The target is the ubiquitin-related modifier 1 homolog from Strongyloides, or possibly one domain of that protein. Its site combines a short helix and a strand, both bearing aliphatic side chains, with an acidic loop and the C-terminal tail.

Target sequence: MEVELQFGGGVEMIFNNQKSIKINLDNNKKWTVKDILEWLLENLMKDCETPEIFIVNGNVRPGILVLINDCDWEILDGVNTVINNNDVITFISTLHGG

The binder is a helical miniprotein of 87 residues, with this starting sequence: MRERLGVSRREYRLFVRILMFYVRLLLKGKSREEAKKIVRRASRKLPKHLREFLIEEAFREVEKRDPKEIYEEYEKEELKFAEEEAQ

Computed backbone of the complex, before any changes:
């Protein structure tokens, strides 16, 4: 299963200033946004010294917009939104605003 | 706009999210007809009265205006909601 992750507003600093990363996930399980956040912590962020600027307690830090194919996740199921093949997940931070 | 809509703060936040979703689809080149179908389908889990009212108000807001103008107008509101959740 391939998913595109997009980052903006400062979150991209965690990912070496990459604004877009394509990841491959195991097709043998259902993936929610929560599962993808956990995957990020264990894989792309395993050596991150300050994960709390993005992920806190299994959720995004307050002040981060989350879009699934341009749709705000609050319209969907939030952290429990199911992610499918070729979905695009966008994380936009307001780190510079506060 | 919240006052004009007569909705709660929570409902207004949802309106802005729906509006910006629709606007983003238009800015990426979707026709208005295609974008409306996509928005309605994605919003199907919302309570019926909110879905019917807020979606149609969002479509009406963009009906005679440039999507880019609306994006710039509501971008601050969208960011403000994210910052409010940080408290």
């Amino acid at each position: 299963m391939e998913v595109e992750l997009q980052f903006g507003g400062g979150v991209e600093m965690i990912f070496n200033n990459q604004k877009s990363i394509k990841i491959n996930l195991d097709n043998n399980k259902k993936w929610t946004v929560k599962d993808i956040l956990e995957w990020l912590l264990e894989n792309l962020m395993k050596d991150c010294e300050t994960p709390e600027i993005f992920i806190v307690n299994g959720n995004v830090r307050p002040g981060i917009l989350v879009l699934i194919n341009d749709c705000d996740w609050e319209i969907l199921d939030g952290v429990n939104t199911v992610i499918n093949n070729n979905d695009v997940i966008t994380f936009i931070s307001t780190l510079h605003g506060g | 706009m919240r006052e004009r809509l007569g909705v709660s703060r929570r409902e207004y936040r949802l309106f802005v999210r729906i509006l910006m979703f629709y606007v983003r689809l238009l800015l990426k080149g979707k026709s208005r007809e295609e974008a409306k179908k996509i928005v309605r389908r994605a919003s199907r889990k919302l309570p019926k009265h909110l879905r019917e009212f807020l979606i149609e108000e969002a479509f009406r807001e963009v009906e005679k205006r440039d999507p880019k103008e609306i994006y710039e107008e509501y971008e601050k509101e969208e960011l403000k909601f994210a910052e409010e959740e940080a408290q």

All structures and binding effects described here are computed, and would need confirming by experiment. Each variant is made from the running best, initially the starting design, and compared with it.

The first replacement, Phe21Val, alters a ring on binder helix 1 that rests against target Asp70 and Cys71. When introduced into this binder, it is predicted to impair binding severely. Valine reaches target Cys71 and Asp72, and the interface shifts around it: binder Arg13 and Arg17 gain salt bridges to target Glu74, but Arg17 leaves target Ile75 and binder Arg24 leaves target Leu67 and Asp70. A short, branched side chain probably cannot seat the helix as the ring does.

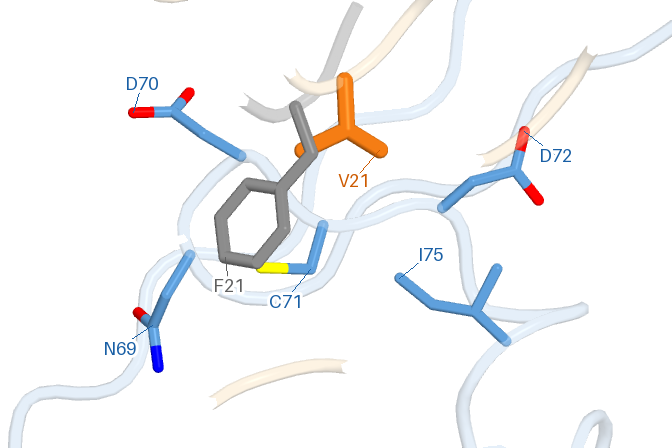
Phe21Val, with the old side chain in gray, the new one in orange, and target Asn69, Asp70, Cys71, Asp72 and Ile75 in blue. These views use one predicted model apiece and draw its polar contacts as dashes; the description keeps to bonds found in a majority of the models.

Ile38Glu and Ser43Thr both lie on binder helix 2, where Ile38 has no lasting contact with the target and Ser43 grazes target Ile75. This variant is predicted to be a better binder than the running best, and both replacements are carried forward. Neither residue gains a contact, while binder Lys45 and Ala82 lose their packing against target Asp77 and Leu65, respectively. The contacts do not explain the gain.

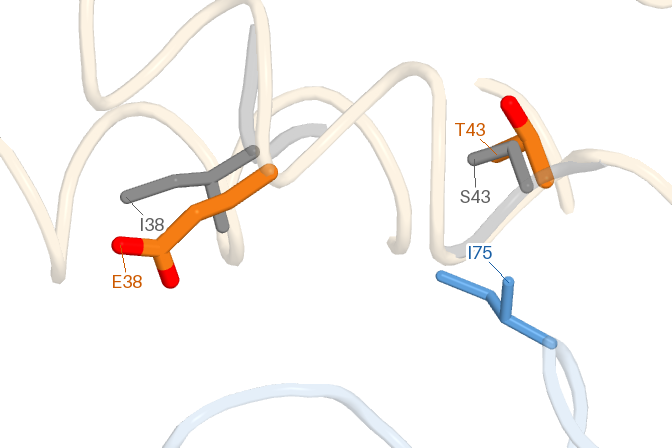
Ser43Thr and Ile38Glu, shown with target Ile75.

Phe21Arg puts a charge in place of the ring beside target Asp70 and Cys71, while Leu79Tyr enlarges a helix 4 residue lying against target Leu65 and Thr94. After these replacements, the binder is expected to show a large loss in affinity. No reliable bound arrangement emerges. Losing the ring is a plausible cause, despite the acidic partners available to arginine, but the tyrosine may contribute.

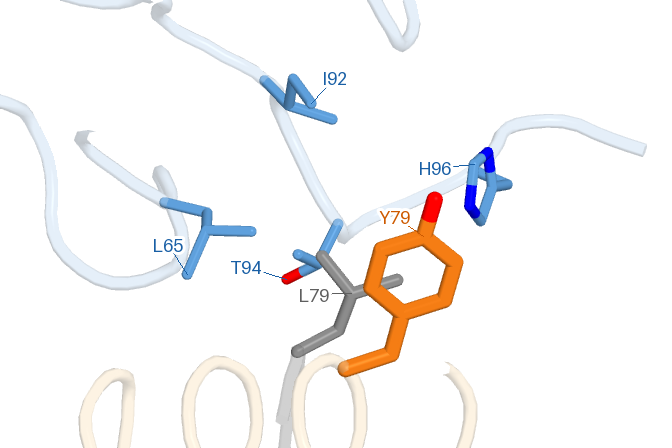
Leu79Tyr, shown with target Leu65, Ile92, Thr94 and His96.

Glu83Arg reverses the charge of a helix 4 residue that contacts target Gly63. It is likely a wash, and is not kept. The arginine lies against target Thr94, while binder Leu79 loses target Leu65, so one contact may simply offset the other.

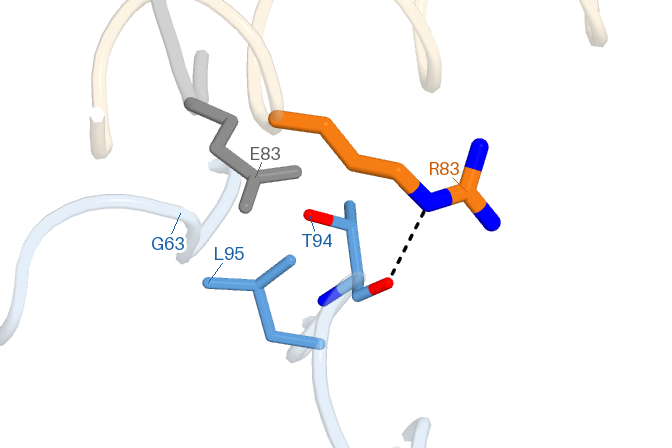
Glu83Arg beside target Gly63, Thr94 and Leu95.

Leu14Tyr changes a helix 1 residue that only brushes target Ile75. In this binder, it has no appreciable effect on predicted binding. The tyrosine skims target Glu74 and Ile75, apparently too near the rim for its ring to bury much surface.

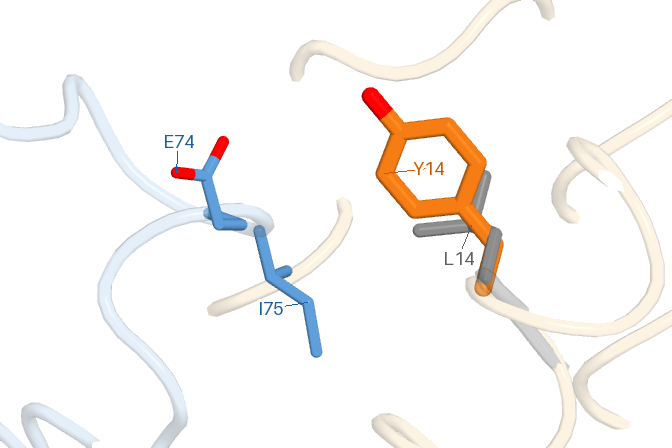
Leu14Tyr near target Glu74 and Ile75.

Glu83Tyr exchanges the acid next to target Gly63 for an aromatic side chain. The variant is modelled to be about as good a binder as the running best, which stays unchanged. Tyrosine spreads across target Pro62, Gly63 and Leu95, so a broader footprint here does not by itself bring a predicted gain.

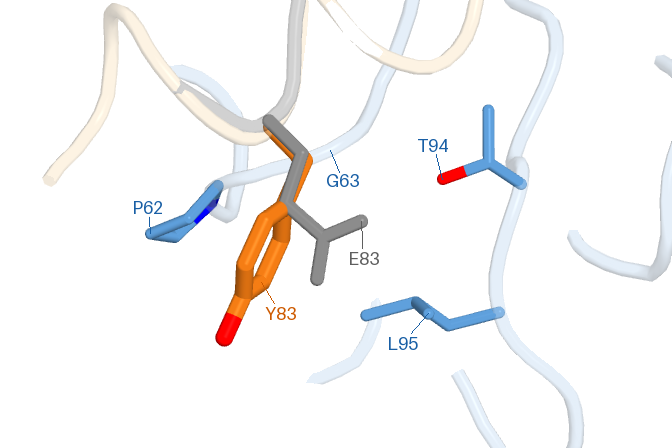
Glu83Tyr with target Pro62, Gly63, Thr94 and Leu95.

Phe21Leu is paired with Ala42Leu. The phenylalanine covers target Asp70 and Cys71, and the alanine, on helix 2, sits just within reach of target Cys71, Ile75 and Leu76. With both replacements, the binder is expected to lose affinity relative to the running best. Each leucine meets target Cys71, but position 21 no longer covers Asp70. Two aliphatic groups seem a poor substitute for the ring, though their effects cannot be separated.

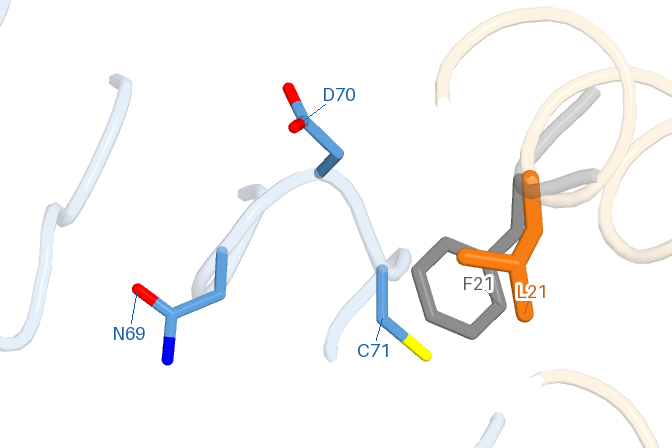
Phe21Leu beside target Asn69, Asp70 and Cys71.

Ala42Phe, Glu83Thr and Ala86Phe come together. In the running best, Ala42 lightly touches target Cys71, Ile75 and Leu76, while on helix 4 Glu83 meets target Gly63 and Ala86 meets target Pro62. The combination is likely a setback. Phe42 lies against target Asn69 and Cys71, Phe86 keeps the proline contact, and Thr83 only grazes the target. The rings may be too bulky for places that suit alanine, but no single replacement can be blamed.

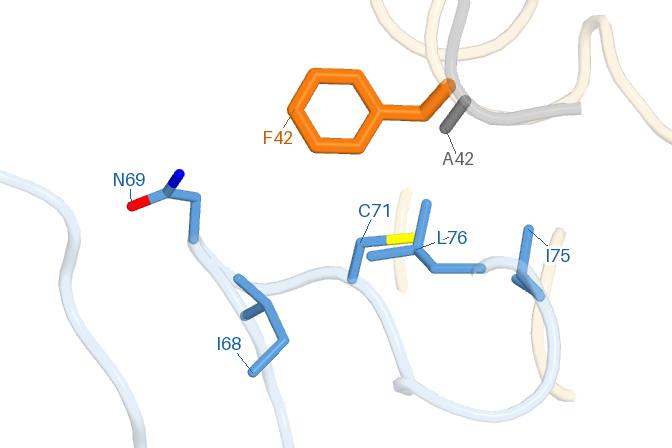
Ala42Phe with target Ile68, Asn69, Cys71, Ile75 and Leu76.

Ala82Leu extends a helix 4 side chain whose methyl group contacts target Gly63. Introduced into this binder, it improves predicted binding and joins the running best. Leucine keeps Gly63 and adds target Leu65 and Thr94, probably burying nonpolar surface that alanine leaves open. Elsewhere, binder Ile18 gains target Ile75, and binder Glu85 is no longer close to the like charge of target Glu74. These changes appear to outweigh the contacts lost by binder Leu79 and Ala86, with target Leu65 and Pro62 respectively.

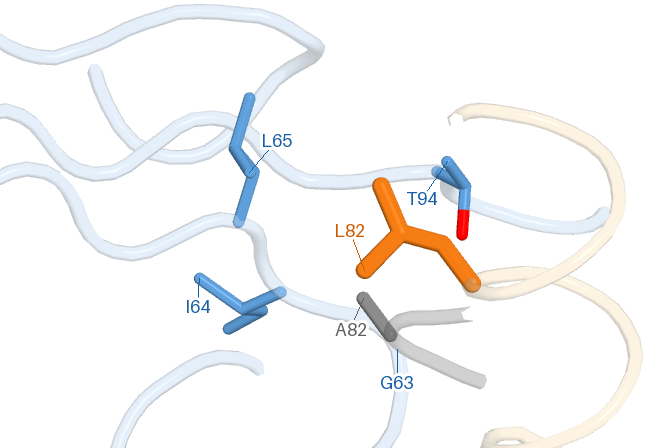
Ala82Leu with target Gly63, Ile64, Leu65 and Thr94.

Arg44Lys, in a binder loop with no persistent target contact, accompanies Glu83Arg, where the glutamate now just brushes target Thr94 and His96. The variant is predicted to bind about as well as the running best, and is set aside. Lys44 stays clear of the target, and Arg83 donates a hydrogen bond to the backbone of target Thr94. Such a bond may do little more than replace one to water.

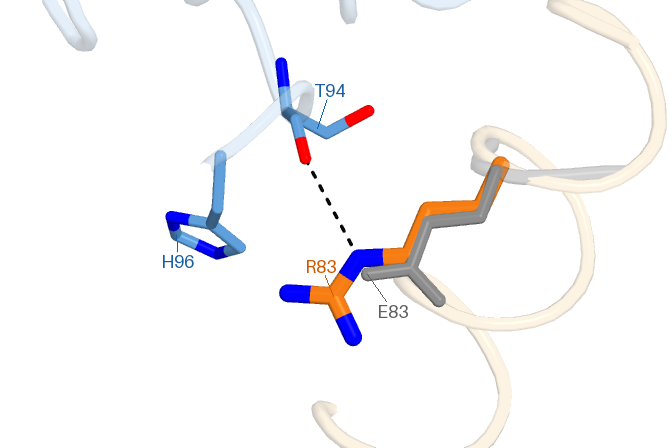
Glu83Arg near target Thr94 and His96.

Phe21Leu and Lys28Asn alter two helix 1 residues that share target Asp70: the ring lies over it and Cys71, and the lysine forms a salt bridge with it. After this pair, the binder is expected to show a steep loss in affinity, and it cannot be placed on the target with confidence. Asparagine is shorter than lysine and uncharged, so the variant probably gives up both holds on the aspartate at once.

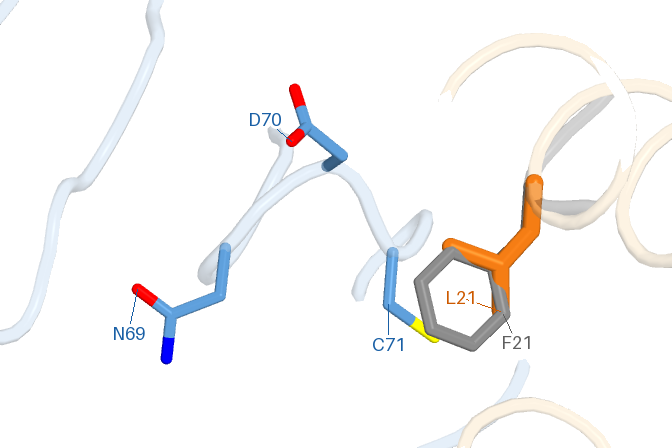
Phe21Leu, with the variant superimposed on the earlier design's pose, beside target Asn69, Asp70 and Cys71.

Leu79Ile moves the branch point of a side chain that rests on target Thr94. It is likely neutral, and leucine stays. The isoleucine makes no consistent target contact, which suggests that the leucine contact is worth little in this setting.

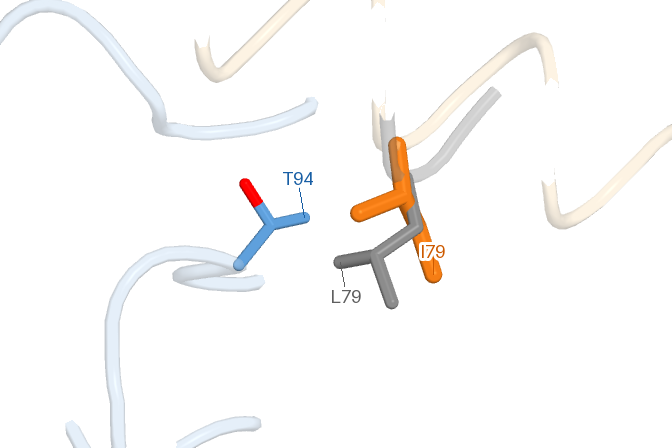
Leu79Ile, shown with target Thr94.

Glu85Tyr replaces a helix 4 acid in marginal contact with target Pro62 and Gly63. In this binder, it is predicted to impair binding greatly. The tyrosine merely grazes Pro62, and the contacts leave so large an effect unexplained.

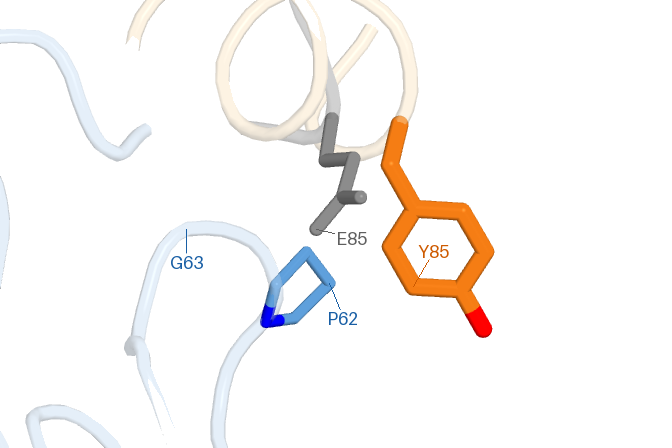
Glu85Tyr near target Pro62 and Gly63.

Arg17Val, Arg24Lys and Ala86Met span helices 1 and 4. Arg17 lies along target Asp72, Glu74 and Ile75 and forms a salt bridge with Asp72; Arg24 contacts target Leu67 and Asp70; Ala86 skims target Arg61, Pro62 and Gly63. The variant is computed to be a far worse binder than the running best, with no dependable bound structure. Arginine offers both a long stem for packing and a broad charged tip, so removing two from an acidic patch is a likely cause.

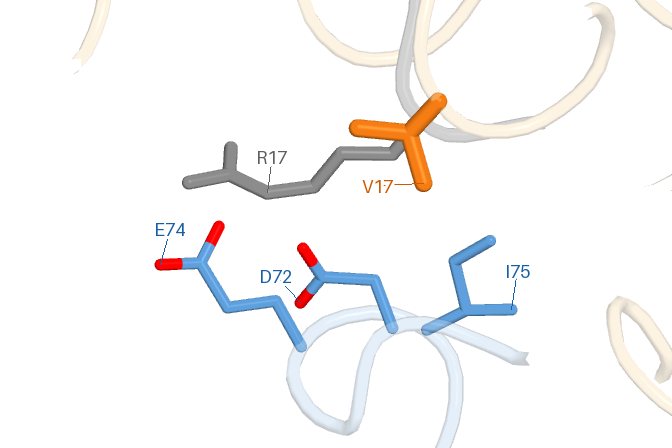
Arg17Val with target Asp72, Glu74 and Ile75.

Arg10Lys, Leu79Ile and Glu83Arg are combined next. Arg10 has no regular partner on the target, Leu79 rests on target Thr94, and Glu83 brushes target Thr94 and His96. After these replacements, the binder is expected to gain affinity, and all three are carried forward. Lys10 remains off the interface and Ile79 contacts Thr94. Arg83 hydrogen-bonds to the Thr94 backbone and lies against both that residue and target Gly98, while binder Ala86 regains target Pro62. A fuller grip on the tail may be responsible. However, Leu79Ile and Glu83Arg each appear neutral in earlier variants and Arg10Lys is untested alone, so the credit belongs to the set.

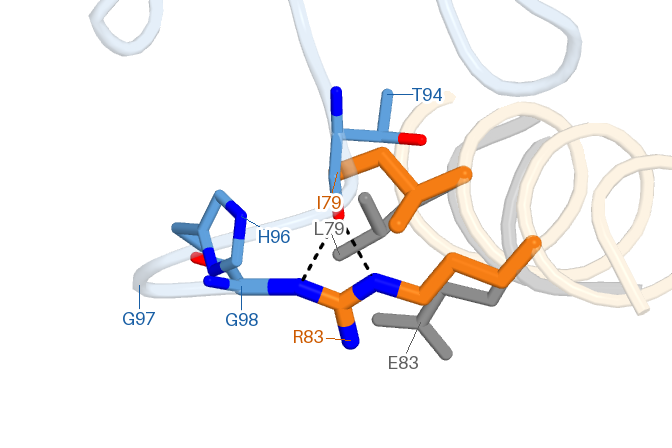
Glu83Arg and Leu79Ile with target Thr94, His96, Gly97 and Gly98.

Arg17Asn, Ala42Ile and Arg83Thr replace, respectively, the arginine paired with target Asp72, the alanine near target Cys71, and the arginine bonded to target Thr94. Together they are likely a major setback. Asn17 touches target Asp72 and Ile75 and hydrogen-bonds to target Glu74, but forms no salt bridge. Ile42 meets target Cys71 and Ile75, and Thr83 only skims target Leu95. Binder Ile18, Glu78 and Ile79 also lose their packing. Both helices 1 and 4 seem to loosen, despite a new salt bridge from binder Arg13 to target Glu74.

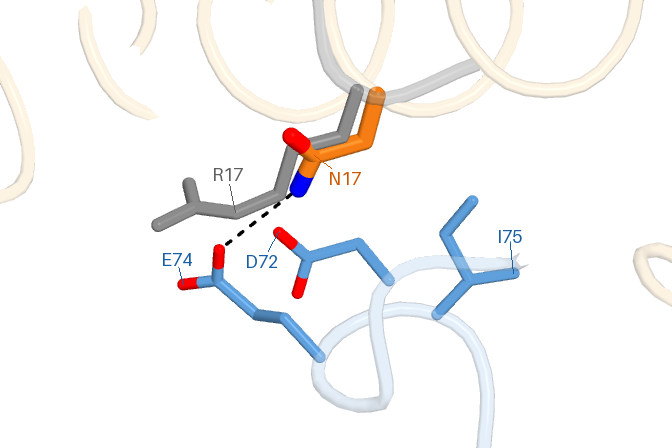
Arg17Asn beside target Asp72, Glu74 and Ile75.

Arg17Gln, Phe21Trp and Arg83Lys change the residues that engage target Asp72, the target's Asp70 and Cys71, and its tail, in that order. Introduced together, they are predicted to weaken binding sharply, and the bound position becomes uncertain. Each retains something of the original, whether polarity, aromaticity or charge, which suggests that chemical resemblance is insufficient at one or more of these positions.

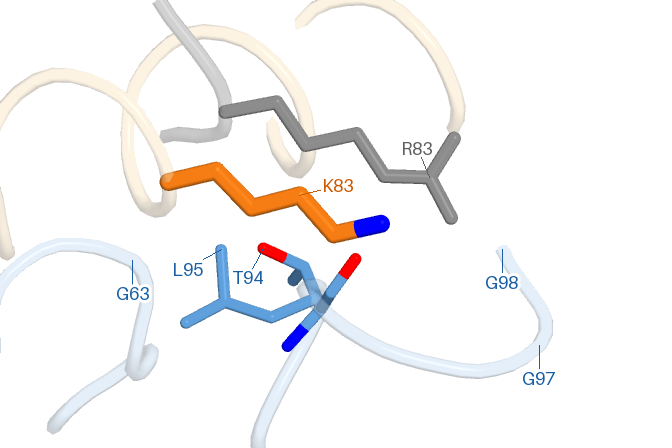
Arg83Lys, with the variant superimposed on the earlier design's pose, beside target Gly63, Thr94, Leu95, Gly97 and Gly98.

Phe21His, Arg24Ile and Ile79Val affect the ring over target Asp70 and Cys71, the arginine across target Leu67 and Asp70, and the isoleucine on target Thr94. This variant is modelled as a much poorer binder than the running best, and yields no trustworthy complex. Histidine is smaller and more polar than phenylalanine, and isoleucine lacks the reach and charge of arginine, so the fit around Asp70 probably suffers.

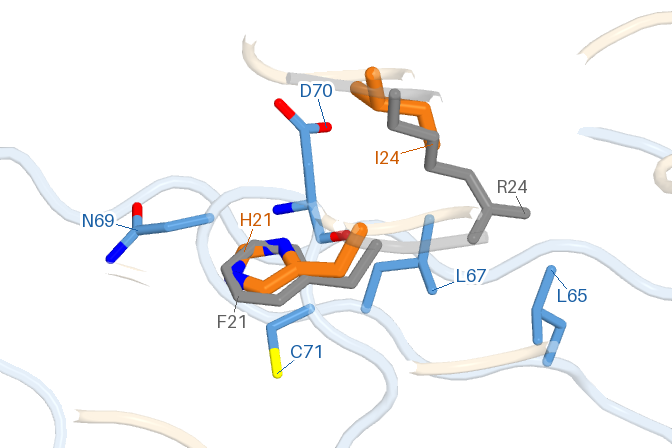
Phe21His and Arg24Ile with target Leu65, Leu67, Asn69, Asp70 and Cys71.

Arg17Val and Arg83Leu put hydrocarbon in place of the arginines that bond to target Asp72 and the backbone of target Thr94. After both, the binder is expected to show a loss in affinity. Val17 still touches target Asp72 and Ile75, and binder Arg13 pairs with target Glu74, but Leu83 only grazes the tail. Binder Ile18 and Ile79 lose target Ile75 and Thr94, respectively. Nonpolar contact apparently does not make up for the missing salt bridge and hydrogen bond.

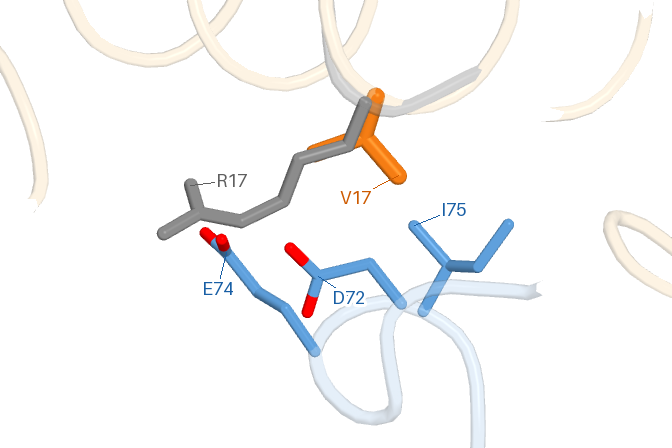
Arg17Val near target Asp72, Glu74 and Ile75.

The best design overall carries Arg10Lys, Ile38Glu, Ser43Thr, Leu79Ile, Ala82Leu and Glu83Arg. It is predicted to bind far better than the starting design, through a confidently modelled interface.

Final sequence: MRERLGVSRKEYRLFVRILMFYVRLLLKGKSREEAKKEVRRATRKLPKHLREFLIEEAFREVEKRDPKEIYEEYEKEEIKFLREEAQ

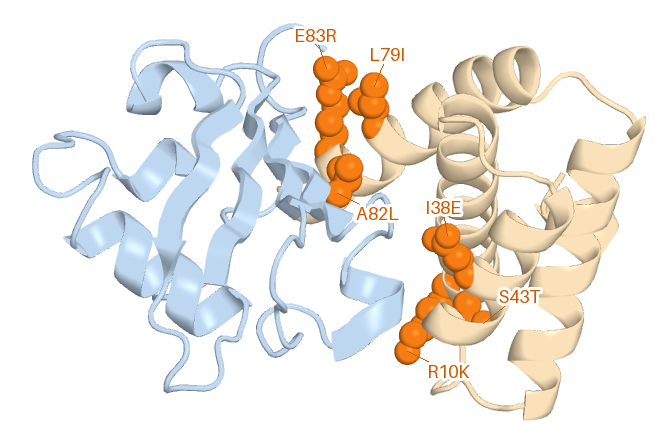
The final complex, with the target in pale blue, the binder in pale orange, and side chains that differ from the start as orange spheres.

The predictions favor a binder that meets this target with two helices. On helix 1, they favor phenylalanine at position 21 over target Asp70 and Cys71, flanked by long basic side chains: Arg17 for target Asp72, and Arg24 and Lys28 for target Asp70. Binder Ile18 adds nonpolar contact with target Ile75, and binder Lys45, in a loop, pairs with target Asp77. Every variant that replaces Phe21, Arg17, Arg24 or Lys28 is predicted to bind less well, although only Phe21 is tested alone.

On helix 4, the predictions favor leucine at position 82, reaching target Gly63, Leu65 and Thr94, which is the one gain traceable to a single replacement. Binder Ile79 and Arg83 along the target's tail are favored only as a set with Lys10, and binder Glu38 and Thr43 only as a pair. The changes to avoid are exchanging the Phe21 ring, stripping positive charge from around the target's acidic loop, and putting tyrosine in place of binder Glu85. Bulk at binder position 42 also calls for caution, since it appears only in combinations predicted to bind more weakly.